Changing a minibinder against an HTH arsR-type domain-containing protein

Target, the HTH arsR-type domain-containing protein from Actinomycetes: MALFRSLGDPARLAILLRLARGEAKVVDLVGCVGLAQSTVSAHLACLRDCGLVDSRPQGRASLYFLARPELLDLLASAEQLLAATGEAVDLCPIYGTPAAPAPDSTGAGR

Starting binder: DPDAGKTVEEKLEDFMKFMSALFEIYQLVMRPAIEAMERGPSEEVERLAEEKTEKYLEVARREFERFMKSISQ

Predicted starting complex, target first:
């Protein structure tokens, strides 16, 4: 519905790009996107409802992941294109790093 | 089938939600690429845009096949 057309904001893309690098808990996504947890949870609910994201229990938390494996290649391709156009999305430096809240640690590859 | 209990109408709605969300992602990334190519030719941007379009179509195709399979049972 019209709701999905309005979800083209950077937070939704940032969540998807982070999940393309691996499964994540809500707390990990909050650190990446920098929004309130309730807001991130609402985005995840929408992404799950449209079938882009799914979740499974892991202990006391839910582990979120991309619902279709073919989305991996699409999101990786999108990330490469954004870098090549010079239109890097300033959501966080997640495009080259696996852990957004620690910009100079894990994934030290630049 | 994992969607036992859903009507064909509900399955169609799920398919349309997925396709709409997928298209939004495609547009979000494709628009800057188009603007970059309009400012000057770039083989790298064109190649990456073609790759992205091919990956988008592959996701769309697989989801359409999944949907068709779900309503043929």
């Amino acid at each position: 519905m019209a709701l999905f057309r309005s979800l083209g904001d950077p937070a939704r893309l940032a969540i998807l790009l982070r999940l393309a690098r691996g499964e994540a808990k809500v707390v990990d996504l909050v650190g990446c996107v920098g929004l309130a947890q309730s807001t991130v949870s609402a985005h995840l609910a929408c992404l799950r409802d449209c079938g882009l994201v799914d979740s499974r229990p892991q202990g006391r938390a839910s582990l979120y992941f991309l619902a279709r494996p073919e989305l991996l290649d699409l999101l990786a391709s999108a990330e490469q294109l954004l870098a090549a156009t010079g239109e890097a999305v300033d959501l966080c430096p997640i495009y080259g790093t696996p852990a957004a809240p620690a910009p100079d640690s894990t994934g030290a590859g630049r | 089938d994992p969607d036992a209990g859903k009507t064909v109408e509900e399955k169609l709605e799920d398919f349309m939600k997925f396709m709409s969300a997928l298209f939004e992602i495609y547009q979000l990334v494709m628009r800057p690429a188009i603007e970059a190519m309009e400012r000057g030719p770039s083989e790298e941007v064109e190649r990456l845009a073609e790759e992205k379009t091919e990956k988008y179509l592959e996701v769309a195709r697989r989801e359409f096949e999944r949907f068709m399979k779900s309503i043929s049972q």

Every structure and binding outcome here is a prediction from modelling, not a measurement.

1. The starting binder is the first reference. Is p.Ala33Tyr/p.Glu63Ile predicted to be neutral for binding? Result: No, it is strongly detrimental. In the reference, Ala33 in helix 1 rests against target Leu81, and Glu63 in helix 2 forms a salt bridge with target Arg68. The variant cannot be placed reliably. Crowding by tyrosine, loss of the charge pair, or both could be responsible.

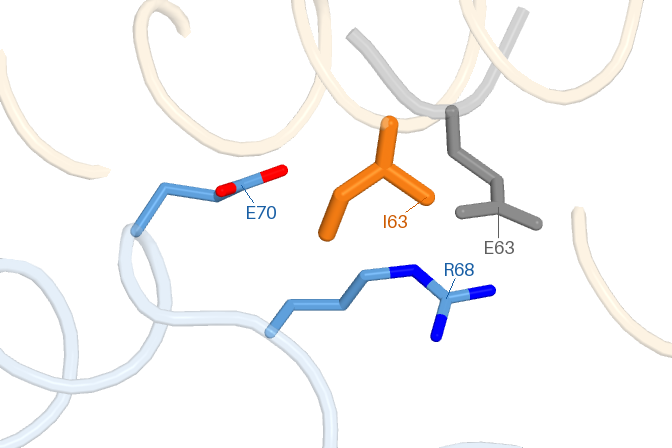
The p.Glu63Ile change, laid onto the earlier pose, near target Arg68 and Glu70, with the old side chain gray, the new one orange and target residues blue. Dashes in these pictures mark polar contacts in a single prediction; some don't hold up in repeat predictions, and the text doesn't count them.

2. Does p.Lys55Met/p.Arg66Asp gain or lose predicted affinity? Result: It loses affinity. In helix 2, Lys55 lies against target Asp73 and Leu74, while Arg66 pairs with target Glu70 despite neighbouring target Arg68. The variant's pose is uncertain, but removing two positive charges and adding a negative one plausibly suits this acidic stretch poorly.

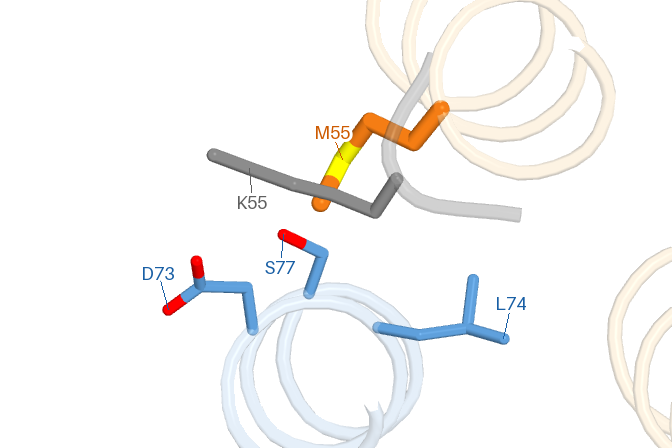
The p.Lys55Met change near target Asp73, Leu74 and Ser77.

3. True or false: with p.Pro32Arg, the binder is predicted to bind less well than the reference. Result: False; it binds better. Arginine keeps the helix 1 proline's contacts with target Leu82 and Glu87 and adds a salt bridge to Glu87, which may help in this setting. This design becomes the reference.

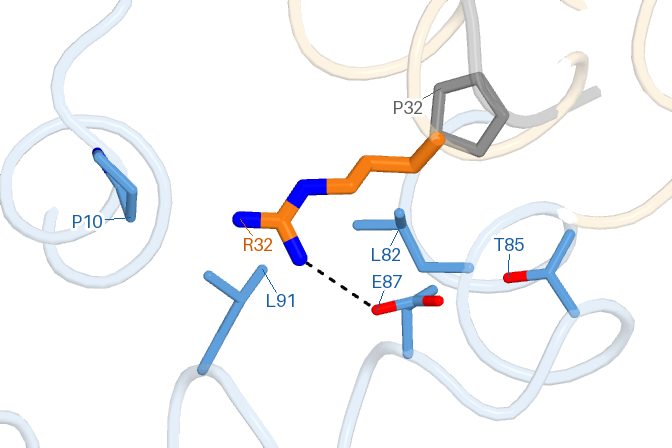
The p.Pro32Arg change near target Leu82 and Glu87.

4. Is p.Lys17Arg/p.Ile25Trp a neutral change in the model? Result: No, predicted binding falls sharply. In helix 1, Lys17 pairs with target Asp49 and touches target Cys50, while Ile25 meets target Leu16. No dependable pose emerges. Arginine preserves the charge, so bulky tryptophan is the likelier culprit, though neither is tested alone.

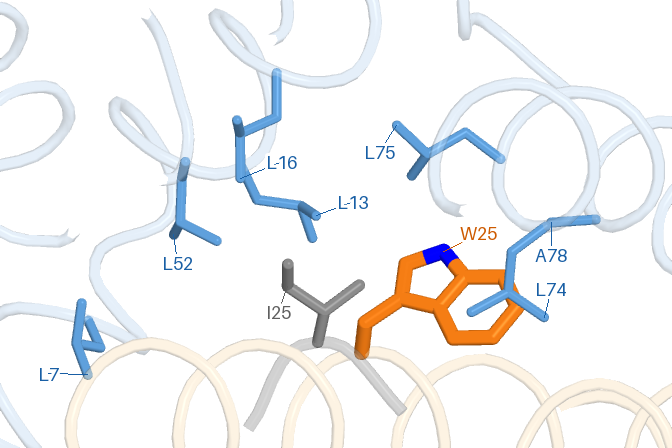
The p.Ile25Trp change near target Leu13, Leu16 and Leu52.

5. Does p.Phe18Met/p.Arg32Tyr raise or lower predicted affinity? Result: It lowers it greatly. Met18 in helix 1 retains the phenylalanine's contacts with target Gly51, Leu52 and Arg68. Tyr32 reaches target Leu91 but gives up the salt bridge, and binder Lys52 loses its backbone hydrogen bond to target Ser77. New contacts elsewhere evidently fail to compensate, and the blame cannot be divided between the changes.

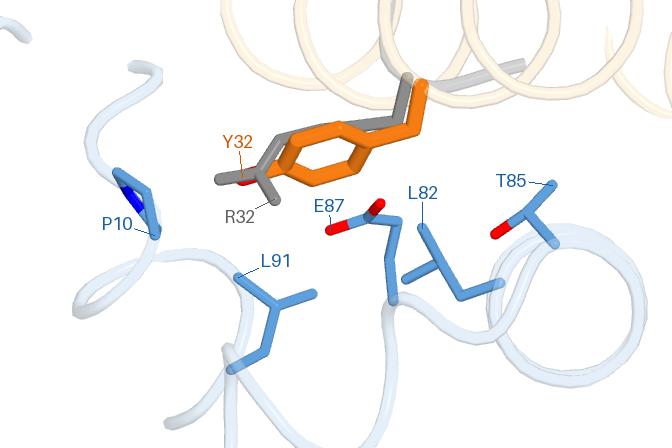
The p.Arg32Tyr change near target Leu82, Glu87 and Leu91.

6. True or false: p.Glu63Ile alone weakens predicted binding. Result: True. Isoleucine only grazes target Arg68 and Glu70 and cannot form the salt bridge. Contacts shift elsewhere too, with binder Val29 leaving target Leu82 and binder Val59 leaving target Leu74. An acid at position 63 probably helps hold helix 2 in place.

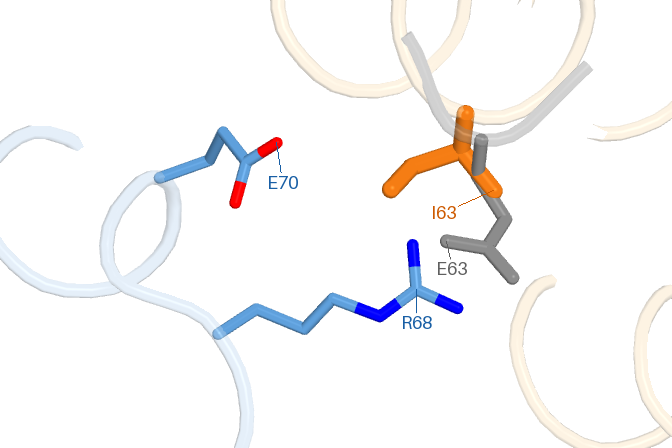
The p.Glu63Ile change near target Arg68 and Glu70.

7. Is p.Glu24Lys expected to be neutral for binding? Result: Yes. This helix 1 position trades contact with target Leu7 for a faint touch on target Asp9. The opposite charges form no salt bridge, which may be why the reversal brings no benefit.

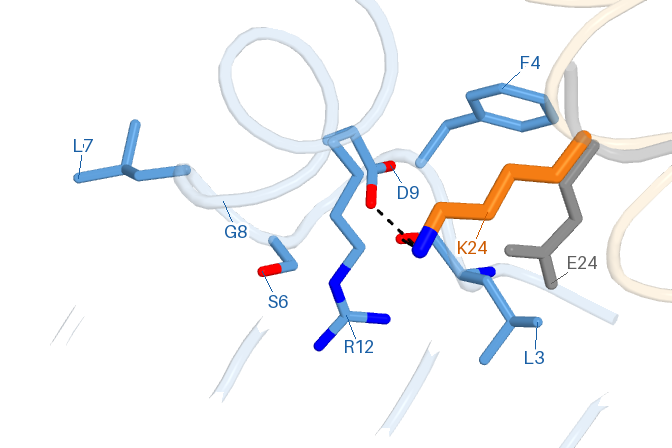
The p.Glu24Lys change near target Leu7 and Asp9.

8. Does p.Leu28Ile/p.Lys52Phe gain or lose modelled affinity? Result: It gains a great deal. In helix 1, residue 28 moves from target Gly8 and Leu13 to target Asp9. In helix 2, Phe52 keeps the lysine's contacts with target Leu74, Ala78 and Leu81 and the backbone hydrogen bond to target Ser77, and now also lies against that serine. Removing a charge from this largely nonpolar patch may help, but neither change is isolated. Both are carried into the new reference.

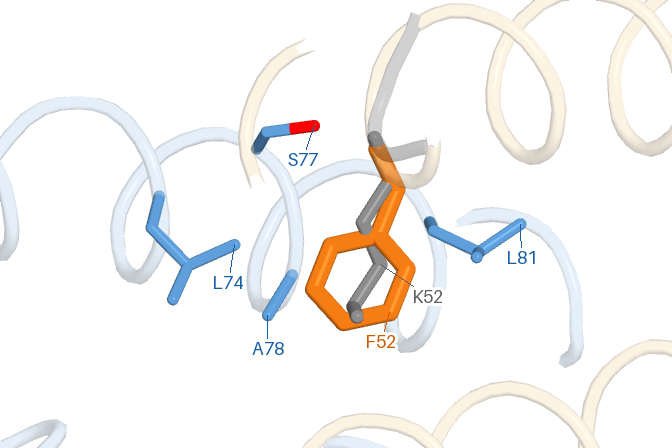
The p.Lys52Phe change near target Leu74, Ser77, Ala78 and Leu81.

9. True or false: p.Leu48Asn is predicted to bind less well than the reference. Result: False; it binds about as well. Asparagine in helix 2 still meets target Gln80 and Leu81, so a hydrophobic side chain seems optional here. Binder Phe52 loses its backbone hydrogen bond without evident cost. The reference stands.

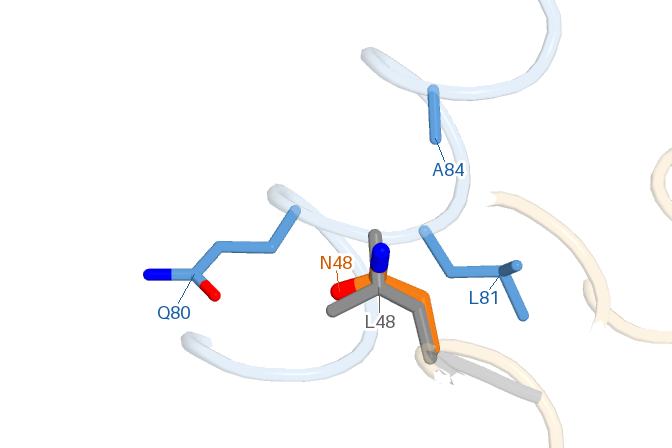
The p.Leu48Asn change near target Gln80 and Leu81.

10. Is p.Glu24Asp/p.Phe52Ser neutral for predicted binding? Result: Yes. Glu24, which in this reference sits near the like-charged target Asp9, becomes an aspartate with no lasting contact. Ser52 gives up the ring's packing but hydrogen-bonds to target Ser77. The polar contact or the relieved repulsion may compensate; either way, the ring appears dispensable in this combination.

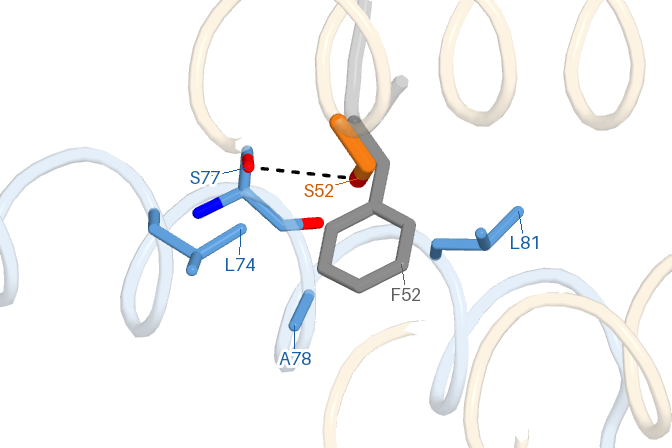
The p.Phe52Ser change near target Leu74, Ser77, Ala78 and Leu81.

11. Does p.Glu24Ser/p.Glu63Asp gain or lose predicted affinity? Result: Neither; affinity is conserved. Ser24 removes the charge beside target Asp9 and touches target Leu7. Asp63 keeps the salt bridge to target Arg68, suggesting that charge matters more than length there.

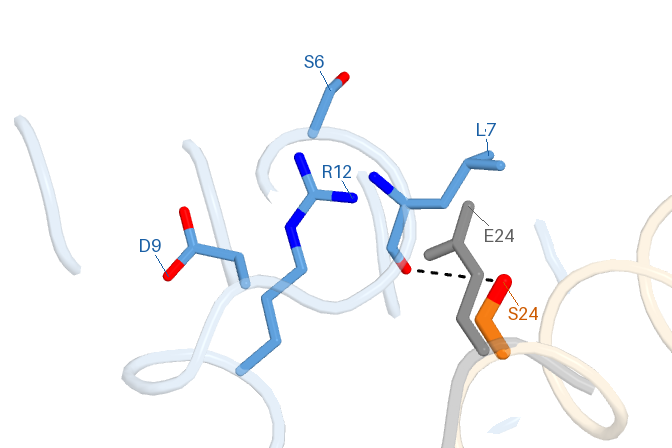
The p.Glu24Ser change near target Leu7 and Asp9.

12. True or false: p.Leu48Phe weakens binding in the model. Result: False; predicted binding holds steady. The ring adds target Ala84 to the contacts with target Gln80 and Leu81, while binder Phe52 loses its backbone hydrogen bond. Position 48 appears to accept bulk without rewarding it.

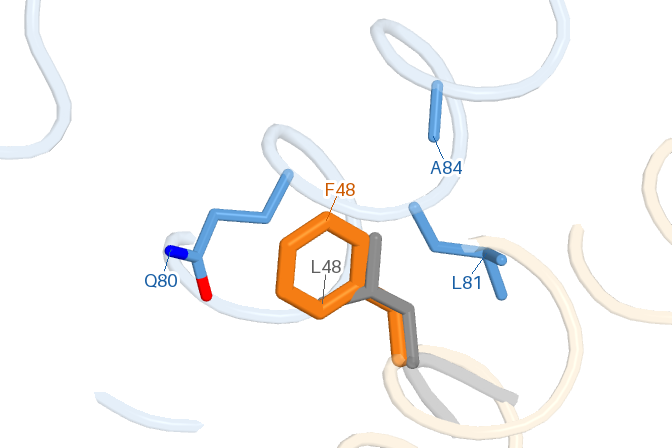
The p.Leu48Phe change near target Gln80, Leu81 and Ala84.

13. Is p.Ile25Val predicted to be neutral? Result: Yes. Where isoleucine presses on target Leu16, the shorter valine only brushes target Leu13, Leu16, Leu52 and Leu75. This leucine-lined site seems to tolerate a slightly smaller hydrophobic residue.

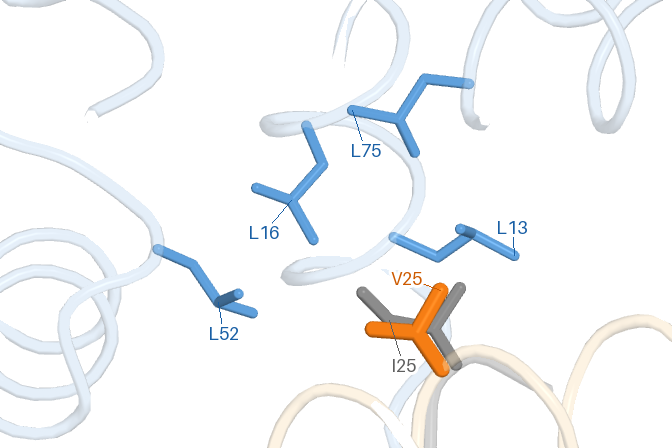
The p.Ile25Val change near target Leu13, Leu16, Leu52 and Leu75.

14. Does p.Gln27Met/p.Glu44Asp raise or lower expected affinity? Result: Neither. Residue 27 in helix 1 has no persistent contact before or after. Shortening residue 44 in helix 2 removes its contact with target Ala84, which probably contributes little.

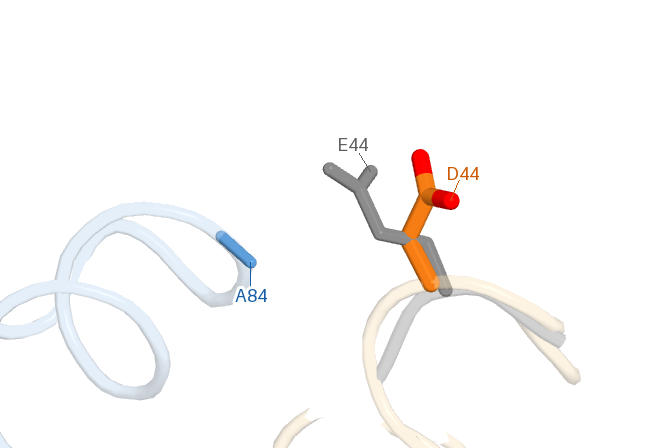
The p.Glu44Asp change near target Ala84.

15. True or false: p.Ala49Lys/p.Lys55Pro is predicted to bind less well than the reference. Result: False; it binds about equally. Both helix 2 positions keep their partners, target Leu81 for Lys49 and target Asp73 and Leu74 for Pro55. Proline usually strains a helix, and the contacts do not explain why it is tolerated.

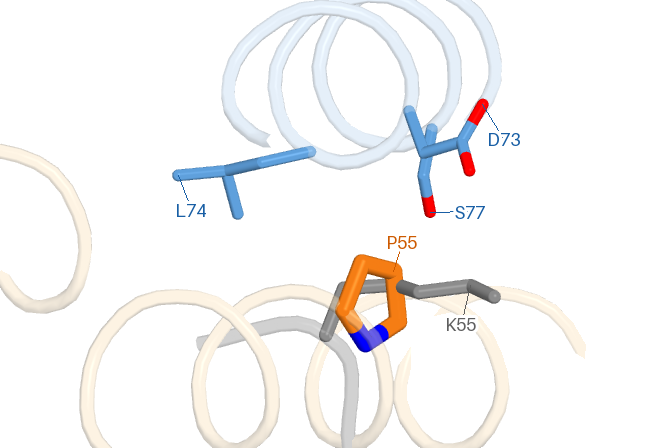
The p.Lys55Pro change near target Asp73, Leu74 and Ser77.

16. Is p.Glu44Pro/p.Glu51Asp neutral for modelled binding? Result: Yes. Pro44 lets go of target Ala84, while Asp51 in helix 2 turns a glancing contact with target Ser77 into a hydrogen bond. Binder Arg39 also bonds to the backbone of target Thr85. Such bonds may gain little because they compete with water.

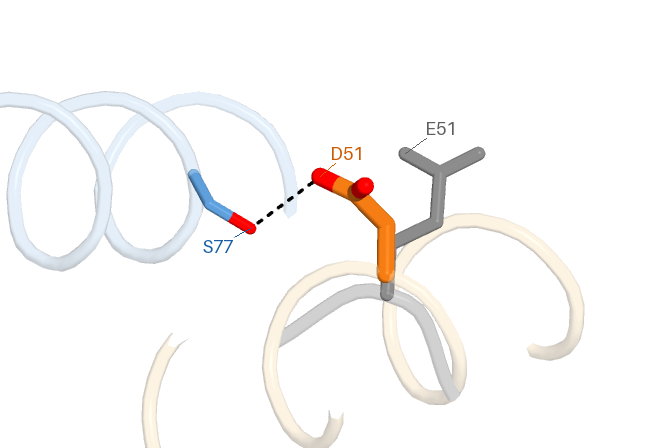
The p.Glu51Asp change near target Ser77.

17. Does p.Ala49Gly/p.Glu63Asp gain or lose predicted affinity? Result: Neither; it is maintained. Glycine nearly loses touch with target Leu81, suggesting that the alanine's methyl group matters little. Asp63 again preserves the salt bridge with target Arg68.

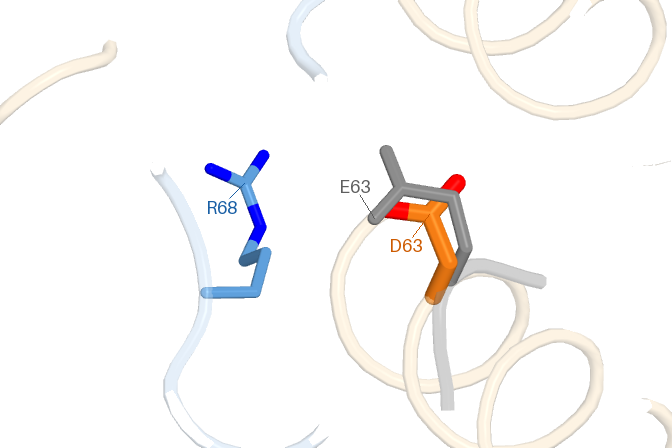
The p.Glu63Asp change near target Arg68.

18. True or false: the reversion p.Arg32Pro weakens predicted binding. Result: False; binding is about the same. Proline keeps contact with target Glu87 but not target Leu82. In this reference, binder Arg39 rather than Arg32 forms the salt bridge with Glu87, which may explain why the earlier advantage has faded. Arg32 stays in the reference.

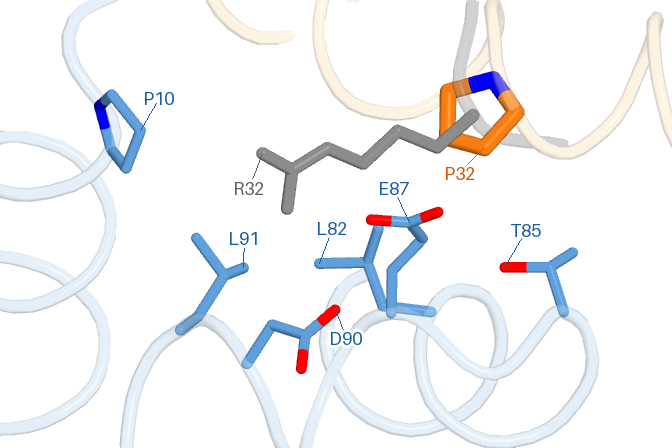
The p.Arg32Pro change near target Leu82 and Glu87.

19. Is p.Arg62Phe a neutral change for predicted binding? Result: Yes. Phenylalanine in helix 2 still lies against target Glu70 but cannot form the arginine's salt bridge, so that charge pair appears expendable.

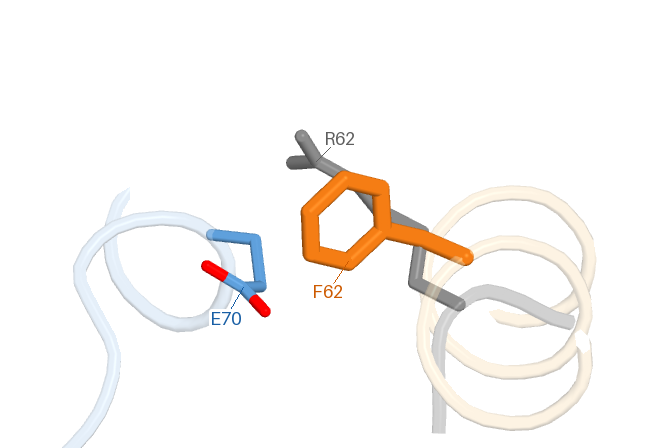
The p.Arg62Phe change near target Glu70.

The best overall is design 8, which carries p.Leu28Ile/p.Pro32Arg/p.Lys52Phe. It has a confidently modelled interface and is predicted to bind far better than the starting binder.

Final binder: DPDAGKTVEEKLEDFMKFMSALFEIYQIVMRRAIEAMERGPSEEVERLAEEFTEKYLEVARREFERFMKSISQ

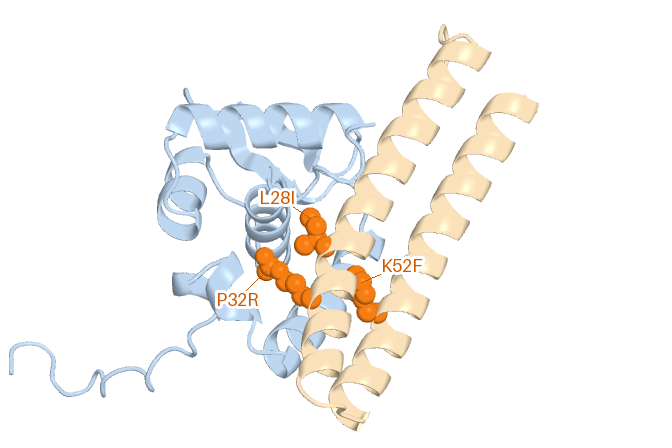
The whole final complex, with the target pale blue, the binder pale orange and the side chains that differ from the start shown as orange spheres.

The predictions favor two helices covering the target's leucine-rich surface, with charge pairs around it. On helix 1, Phe18, Ala21, Ile25, Val29 and Ala33 supply nonpolar contacts with target Leu52, Leu16, Leu13 and Leu81, though Ala21 and Val29 are never varied. Isoleucine or valine suits position 25. The largest gain comes from Ile28 together with an uncharged residue at 52, facing target Leu74, Ser77, Ala78 and Leu81; serine there, alongside Asp24, does about as well as phenylalanine.

Among the charges, the clearest preference is for glutamate or aspartate at binder position 63, opposite target Arg68. The best design also pairs Lys17 with target Asp49 and places arginine near target Glu87, although Arg32 helps only in the earlier setting. Binder positions 24, 27, 44, 48, 49, 51 and 62 tolerate the changes tried.

The predictions argue against isoleucine at 63. They also suggest avoiding large aromatics at 25, 32 and 33, methionine at 18 and an acid at 66, but each of these is seen only alongside a second change.